# Side-chain swaps in a minibinder against a RelE/ParE family toxin

The surface that this binder covered lay across a helix, a loop and a strand of a type II toxin-antitoxin system RelE/ParE family toxin from Acetobacteraceae. Two methionines, a phenylalanine and a tryptophan formed a hydrophobic patch, bordered by acidic and basic side chains.

Target sequence: MQVKWSDEALADRIAIRNYLLPRNPHAAKRVFLRLKEATKDLAMFPYMGRDGGDGTREWVVAHPYVLLYEVDEPTQIVRVLSVWHMSQDRP

The starting binder, a helical protein of 90 residues: QEYEEAEKILEKAGKLNEDNADEFLNFLYSLVRKDKSLQKFAQKIAQSKEDQFEKLKKLTKLIKKEGKDLSPEQKEVVDAIDAALKKASQ

The two are predicted to dock like this:
Amino acid sequence: MQVKWSDEALADRIAIRNYLLPRNPHAAKRVFLRLKEATKDLAMFPYMGRDGGDGTREWVVAHPYVLLYEVDEPTQIVRVLSVWHMSQDRP
Amino acid sequence: QEYEEAEKILEKAGKLNEDNADEFLNFLYSLVRKDKSLQKFAQKIAQSKEDQFEKLKKLTKLIKKEGKDLSPEQKEVVDAIDAALKKASQ
């Protein structure tokens, strides 16, 4: 399948990088690399995340960060909806 | 890069439980994605309705049984995950 990132999810990636980079550059690099690999993994294994209970799926991409995504079978697209920190409310 | 990721997973293997399975699955899914002989079997495991801990058990077993061209570091990580899973099932 193809993986597409929503505008919200792309903004989440930028916000996470901007938060981490001055505070913990090693974590910023780790999260960036994990998000890149997760895109490739989701393309092959769309259902690797846990069921979100509402037609979405959740994947702990780099603890404590979680991907919220959906699988659109008619279009063969995995759509990443958001990325959030576990300590925050789910989007 | 792979050595650094493997070392990090090895350090965490002793703390493996139902709540942190995704961190280990991250390594295993990336590994099986790069091995064409495992891809279809791994897709079936990923697509199942089982929880992440059960998927981790099945994916680890698949790699040990059918995995090819594993580096020494990859094999060490897979063996450590397998040992930790057997311990956690007691």

Every structure and binding effect described here was computed, not measured.

Binder helix 2 ran across the patch, helix 3 met the target loop around Phe45, and helix 4 reached further along that loop, toward Arg50. In each round, a script made one or two swaps in the parent sequence, meaning the best design so far.

## Round 1: Y29L and S30Y

On binder helix 2, Tyr29 lay against target Phe45, Met48 and Trp59, while Ser30 grazed target Glu37 and Asp41. Per the model, Y29L with S30Y probably lowered affinity, and the parent was kept.

Leu29 reached the same hydrophobic residues plus target Asp41, but Tyr30 only brushed target Glu37. Nearby packing shifted, with binder Arg33 leaving target Phe45. Leucine may have filled the patch less well than an aromatic ring, though neither swap was tested alone.

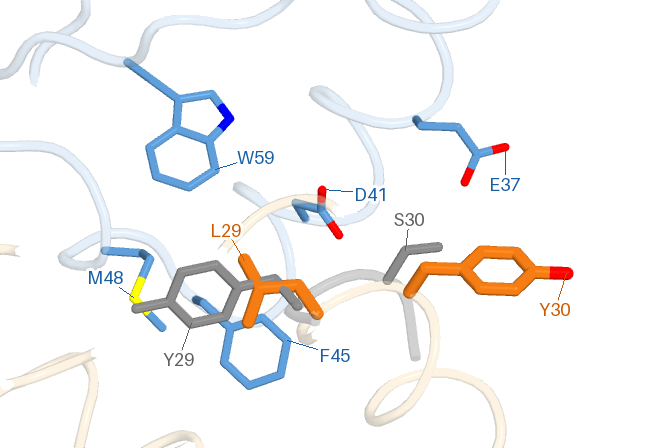
Y29L and S30Y, with old side chains in gray, new ones in orange, and target Glu37, Asp41, Phe45, Met48 and Trp59 in blue. The close-ups each come from a single predicted structure, whose polar contacts are dashed; the discussion ignores those that don't recur across predictions.

## Round 2: L25Y and A46S

Binder Leu25, on helix 2, rested on target Trp59, and Ala46, on helix 3, on target Phe45. If L25Y and A46S were made, binding would be expected to suffer badly, so both were dropped.

The variant could not be placed reliably on the target. Tyrosine may have been too bulky, or serine too polar beside a phenyl ring, but the two effects could not be separated.

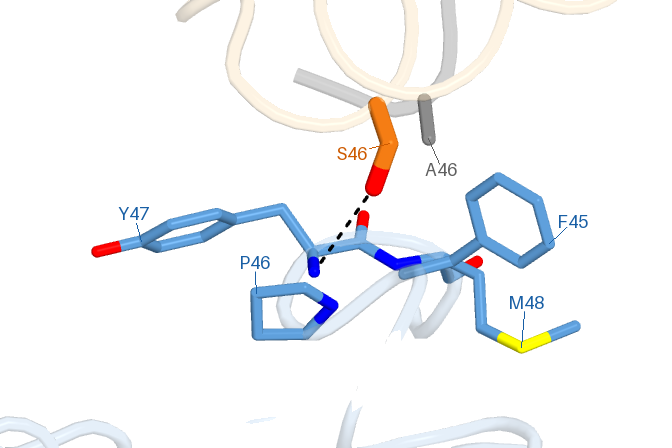
A46S with target Phe45, Pro46, Tyr47 and Met48.

## Round 3: K12L and Q47R

Lys12, on binder helix 1, had no consistent partner on the target, while Gln47, on helix 3, leaned on target Tyr47. All told, the K12L/Q47R variant was predicted to bind much as before, and the parent stayed.

Leu12 made no steady contact either. Arg47 kept the packing and added a salt bridge to target Glu73, perhaps too exposed to water to be worth much.

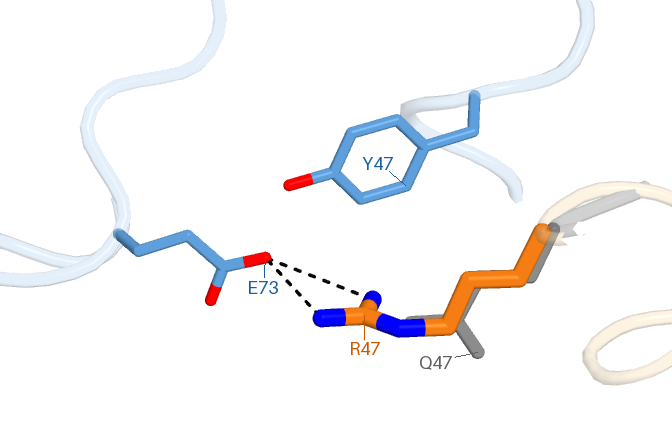
Q47R with target Tyr47 and Glu73.

## Round 4: Q39Y

Gln39, on binder helix 3, sat against target Met44. Per the model, Q39Y probably lowered affinity sharply, and it was set aside.

Tyr39 touched both Met44 and Phe45 of the target, while binder Gln43 lost its packing on that methionine. The ring may have crowded its neighbor, although so small a rearrangement hardly explained so large a loss.

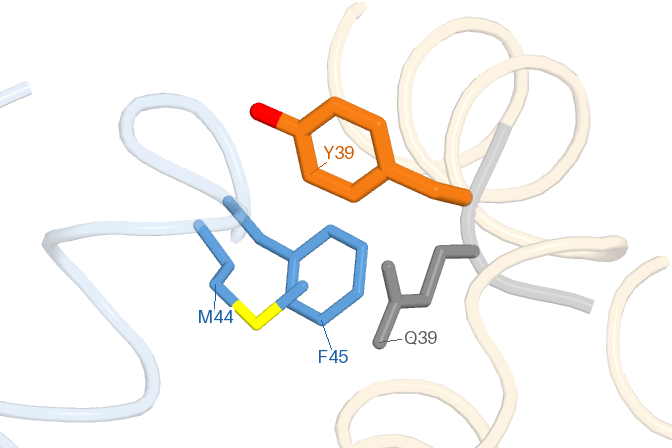
Q39Y with target Met44 and Phe45.

## Round 5: L16M

Leu16 lay in the loop after binder helix 1, without lasting contact with the target. If L16M were made, the prediction ran, binding would probably improve. This variant became the parent sequence.

Met16 did not engage the target either, so its contacts offered no explanation. The more flexible side chain might have altered how the binder's own helices settled together.

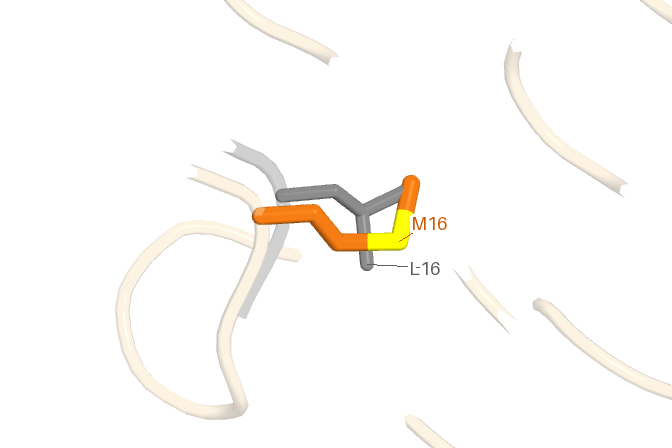
L16M, with no target residue near enough to be drawn.

## Round 6: Q47A

This swap trimmed binder Gln47, which lay against target Tyr47, to a methyl group. All told, the Q47A variant bound no differently in the model and was not adopted.

Ala47 only skimmed the tyrosine. Together with the earlier arginine, this suggested that the packing at this position contributed little.

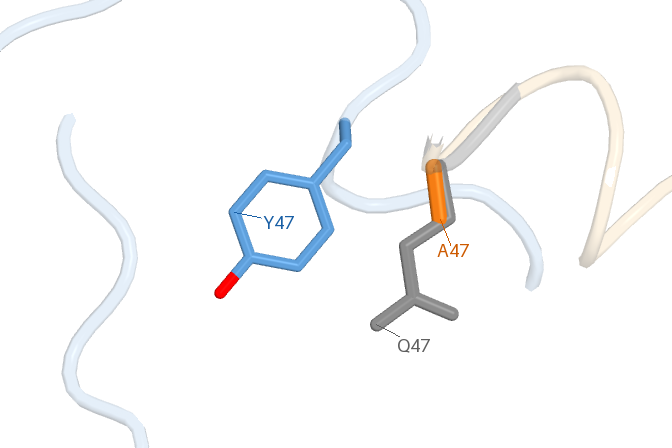
Q47A with target Tyr47.

## Round 7: Q39N and Q52E

Binder Gln39 touched target Met44. Gln52, on binder helix 4, hydrogen-bonded to the backbone of target Met48 and lay along target Arg50. Per the model, Q39N with Q52E probably weakened binding severely, and the parent stood.

No dependable binding geometry emerged. Asparagine has less reach than glutamine, and a charged glutamate cannot donate a hydrogen bond to a backbone carbonyl, so either swap could have been responsible.

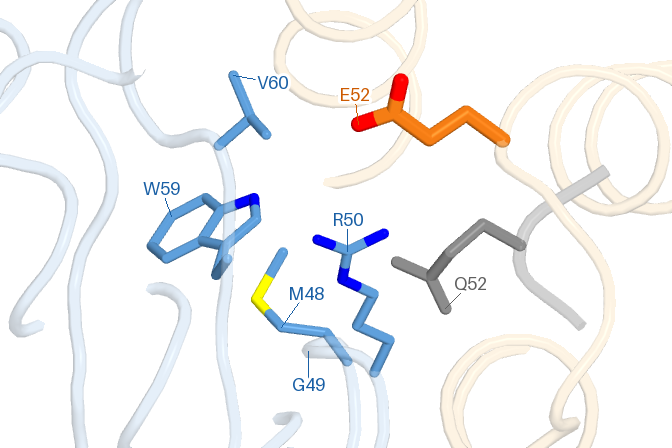
Q52E with target Met48, Gly49, Arg50, Trp59 and Val60.

## Round 8: E5Q

In the current parent, Glu5 of binder helix 1 formed a salt bridge with target Arg34. If E5Q were made, binding would be expected to weaken, so the glutamate stayed.

Gln5 held no steady contact, although binder Asn26 gained contacts with target Arg34 and Trp59. Since glutamine is nearly the same size as glutamate, the missing charge was the likely cause.

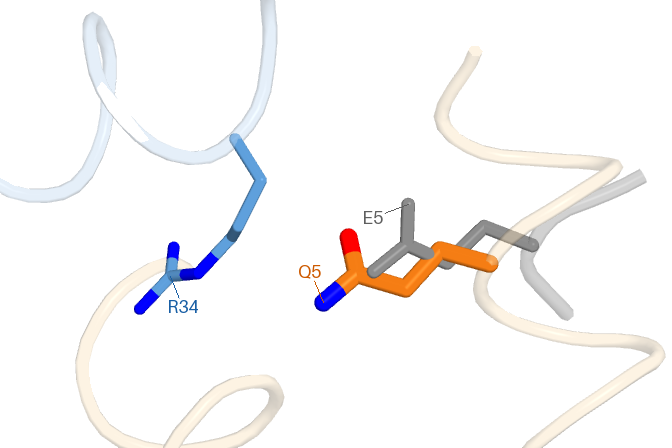
E5Q with target Arg34.

## Round 9: Q39M

Here binder Gln39, the neighbor of target Met44, gave way to a nonpolar side chain of similar length. All told, the Q39M variant was predicted to bind far more weakly, and it was discarded.

Its placement was too uncertain for contacts to be read. With tyrosine also poorly tolerated, the position seemed to need glutamine's particular shape or polarity, for reasons its packing did not reveal.

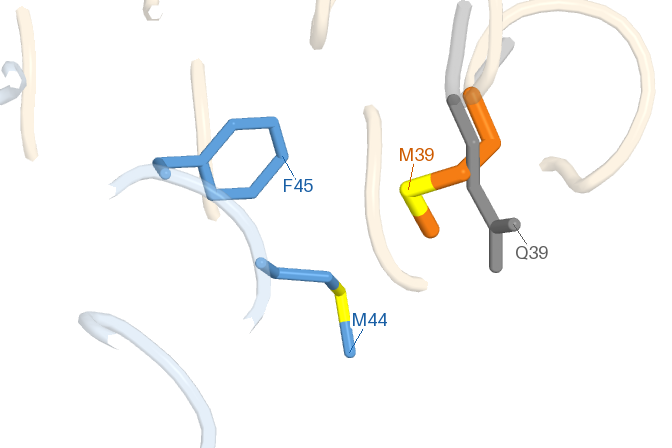
Q39M with target Met44 and Phe45.

## Round 10: E23A and K55F

Glu23, on binder helix 2, touched target His63. Lys55, on binder helix 4, hydrogen-bonded to the backbone of target Tyr47, close to the positive charge of target Arg57. Per the model, E23A with K55F probably cost a great deal of affinity, and neither was kept.

The complex had no trustworthy arrangement. Phenylalanine would remove any repulsion but also the hydrogen bond donor, which may have mattered more. The loss of binder Glu23 could equally have contributed.

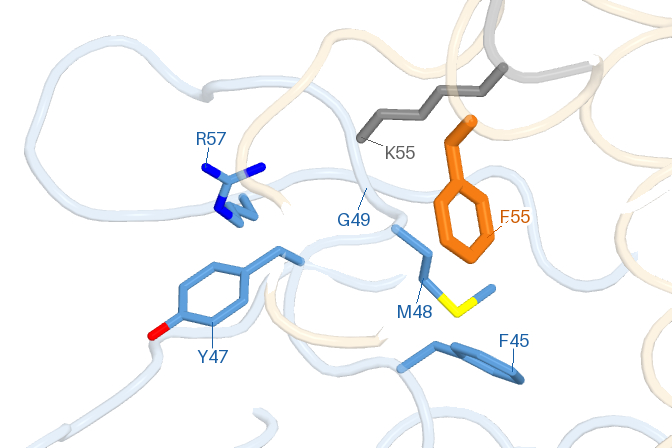
K55F with target Phe45, Tyr47, Met48, Gly49 and Arg57.

## Round 11: K34E

Lys34, on binder helix 2, made only glancing contact with target Glu37. If K34E were made, predicted binding would be essentially untouched, and the parent was retained.

Glu34 found no regular partner. Binder Ser30 gained a hydrogen bond to target Asp41, while binder Arg33 came off target Phe45 and nearer target Lys40. Tolerance of a charge reversal suggested a peripheral position.

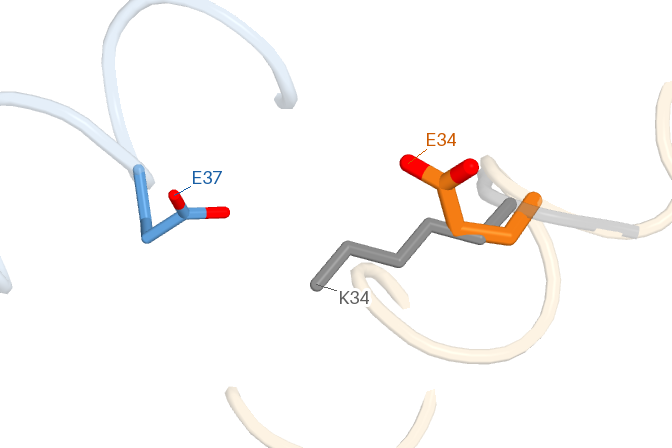
K34E with target Glu37.

## Round 12: E5N

This swap shortened and neutralized binder Glu5, the salt-bridge partner of target Arg34. All told, the E5N variant was computed to bind more weakly and was left behind.

Asn5 lost the contact, and new hydrogen bonds from binder Asn26 to target Arg34 and Trp59 apparently did not compensate. Both neutral amides thus pointed to a need for negative charge here.

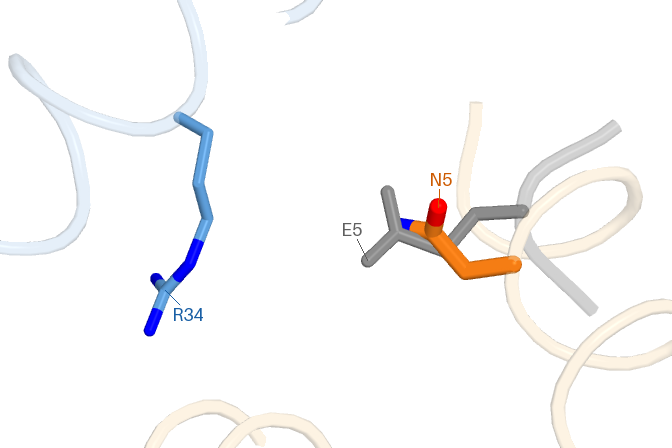
E5N with target Arg34.

## Round 13: N26R and V32A

On binder helix 2, Asn26 rested on target Trp59 and hydrogen-bonded to the backbone of target Val61, while Val32 met target Phe45. Per the model, N26R with V32A probably boosted affinity, and both joined L16M in the parent sequence.

Arg26 gave up the backbone bond and lay against target Trp59 and Arg34, despite the latter's like charge. Binder Glu23 gained a salt bridge to that same target arginine, possibly offsetting the repulsion. Ala32 scarcely reached target Phe45, and binder Ala46 lost its packing there. Arginine's flat, charged end suits an aromatic face, which could explain the gain, but neither swap could be credited alone.

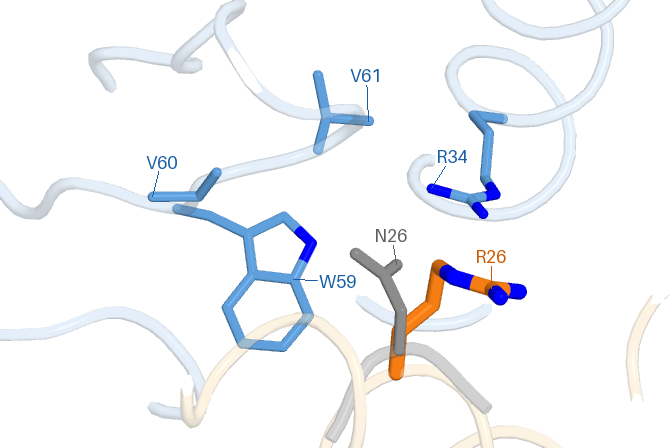
N26R with target Arg34, Trp59, Val60 and Val61.

## Round 14: Q52S

Binder Gln52 still bonded to the backbone of target Met48 and lay beside target Arg50. If Q52S were made, binding would probably be compromised, according to the model, so the glutamine remained.

Ser52 lost the hydrogen bond and only grazed the arginine. Its hydroxyl can donate such a bond, but presumably could not reach far enough.

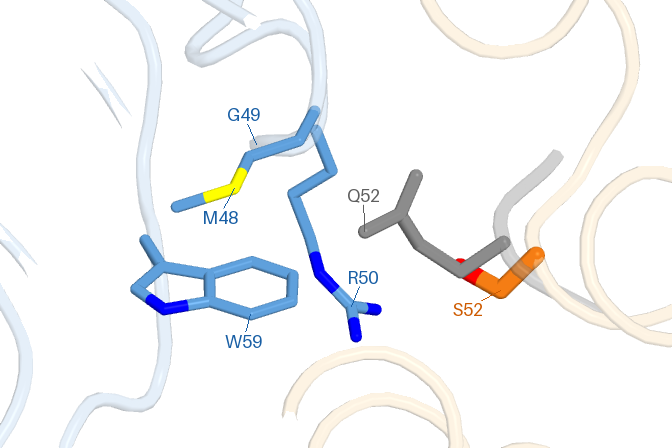
Q52S with target Met48, Gly49, Arg50 and Trp59.

## Round 15: Y3A

Tyr3, near the start of binder helix 1, had no persistent contact with the target. All told, the Y3A variant was predicted to bind about as well as the parent, which was kept.

Ala3 likewise stayed out of the interface, and the ring appeared dispensable for modelled binding.

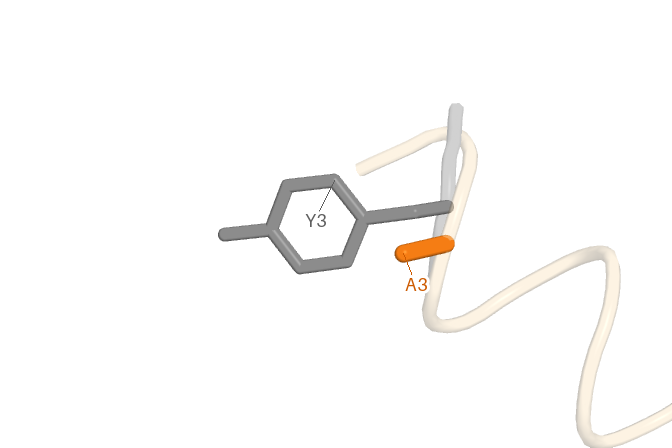
Y3A, with no target residue close enough to be shown.

## Round 16: Q52N

This swap kept the amide of binder Gln52, the partner of target Met48 and Arg50, on a side chain one methylene shorter. Per the model, Q52N probably lowered affinity, and it was not carried forward.

Asn52 lost steady contact with the target. Backbone hydrogen bonds from binder Asp22 to target Val60 and from binder Lys55 to target Tyr47 also disappeared. As with serine, reach seemed to matter, and glutamine may have steadied this whole edge.

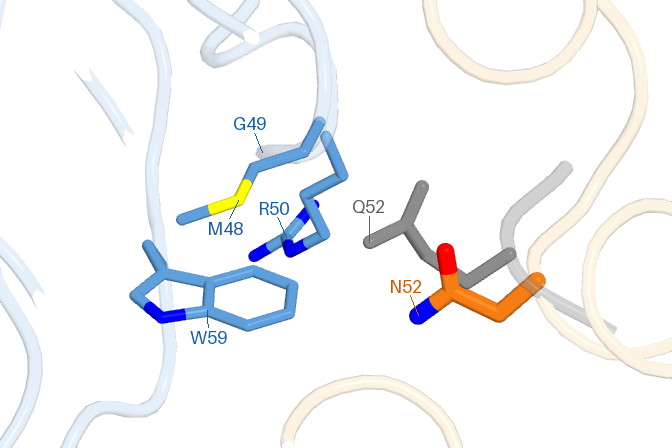
Q52N with target Met48, Gly49, Arg50 and Trp59.

## Round 17: R33L

Arg33, on binder helix 2, formed salt bridges with target Glu37 and Asp41 and nestled among target Lys40, Met44 and Phe45. If R33L were made, binding would be expected to fall steeply, so the parent was unchanged.

The model gave no convincing placement for this variant. Leucine could supply some hydrophobic surface but neither salt bridge, which probably accounted for the loss.

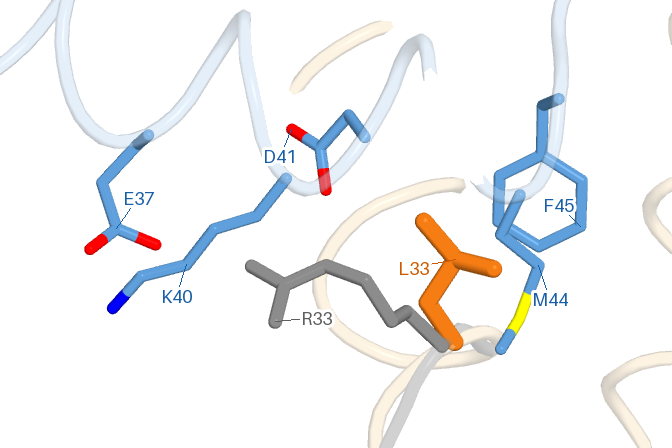
R33L laid onto the parent's pose, with target Glu37, Lys40, Asp41, Met44 and Phe45.

## The resulting design

The best design overall carried L16M, N26R and V32A. It was predicted to bind better than the starting binder, with a confidently modelled interface.

Final sequence: QEYEEAEKILEKAGKMNEDNADEFLRFLYSLARKDKSLQKFAQKIAQSKEDQFEKLKKLTKLIKKEGKDLSPEQKEVVDAIDAALKKASQ

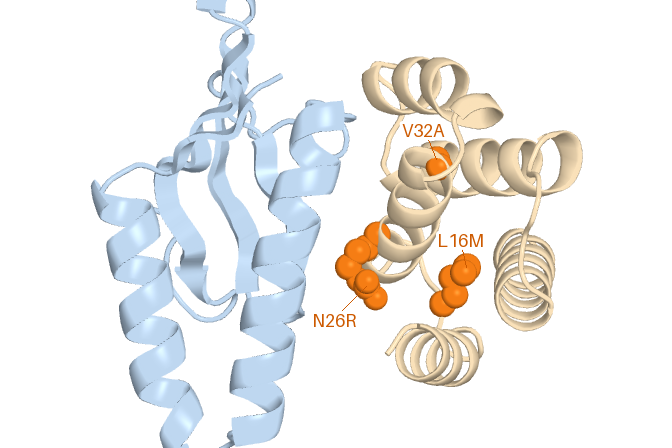
The whole final complex, with the target in pale blue, the binder in pale orange and the side chains changed by L16M, N26R and V32A as orange spheres.

## What this target wanted from a binder

The predictions favored a closely fitted hydrophobic center. Binder Leu25, Tyr29, Ala42 and Gln43 covered the patch formed by target Met44, Phe45, Met48 and Trp59. Paired swaps involving binder positions 25 and 29 lost ground, a tentative argument for keeping leucine and an aromatic ring there. Binder Arg26 against target Trp59 was favored in company with Ala32, and Met16 helped without any steady target contact.

Around that center, the model favored polar side chains with the charge and reach to meet their partners. These were arginine at binder position 33 for target Glu37 and Asp41, glutamate at 5 for target Arg34, and glutamine at 52 for the target's loop backbone. Glutamine was also preferred at binder position 39. Binder Asp22, paired with target Arg50, was never varied, and binder Glu23 and Lys55 were tested only together, but all three looked worth preserving.

The changes to avoid, on these predictions, were removing the charge at binder position 5 or 33, shortening Gln52, and putting a more hydrophobic residue at 39 simply because it faced a methionine. Binder positions 3, 12, 34 and 47 tolerated the swaps tried, but even an added salt bridge at 47 brought no predicted gain.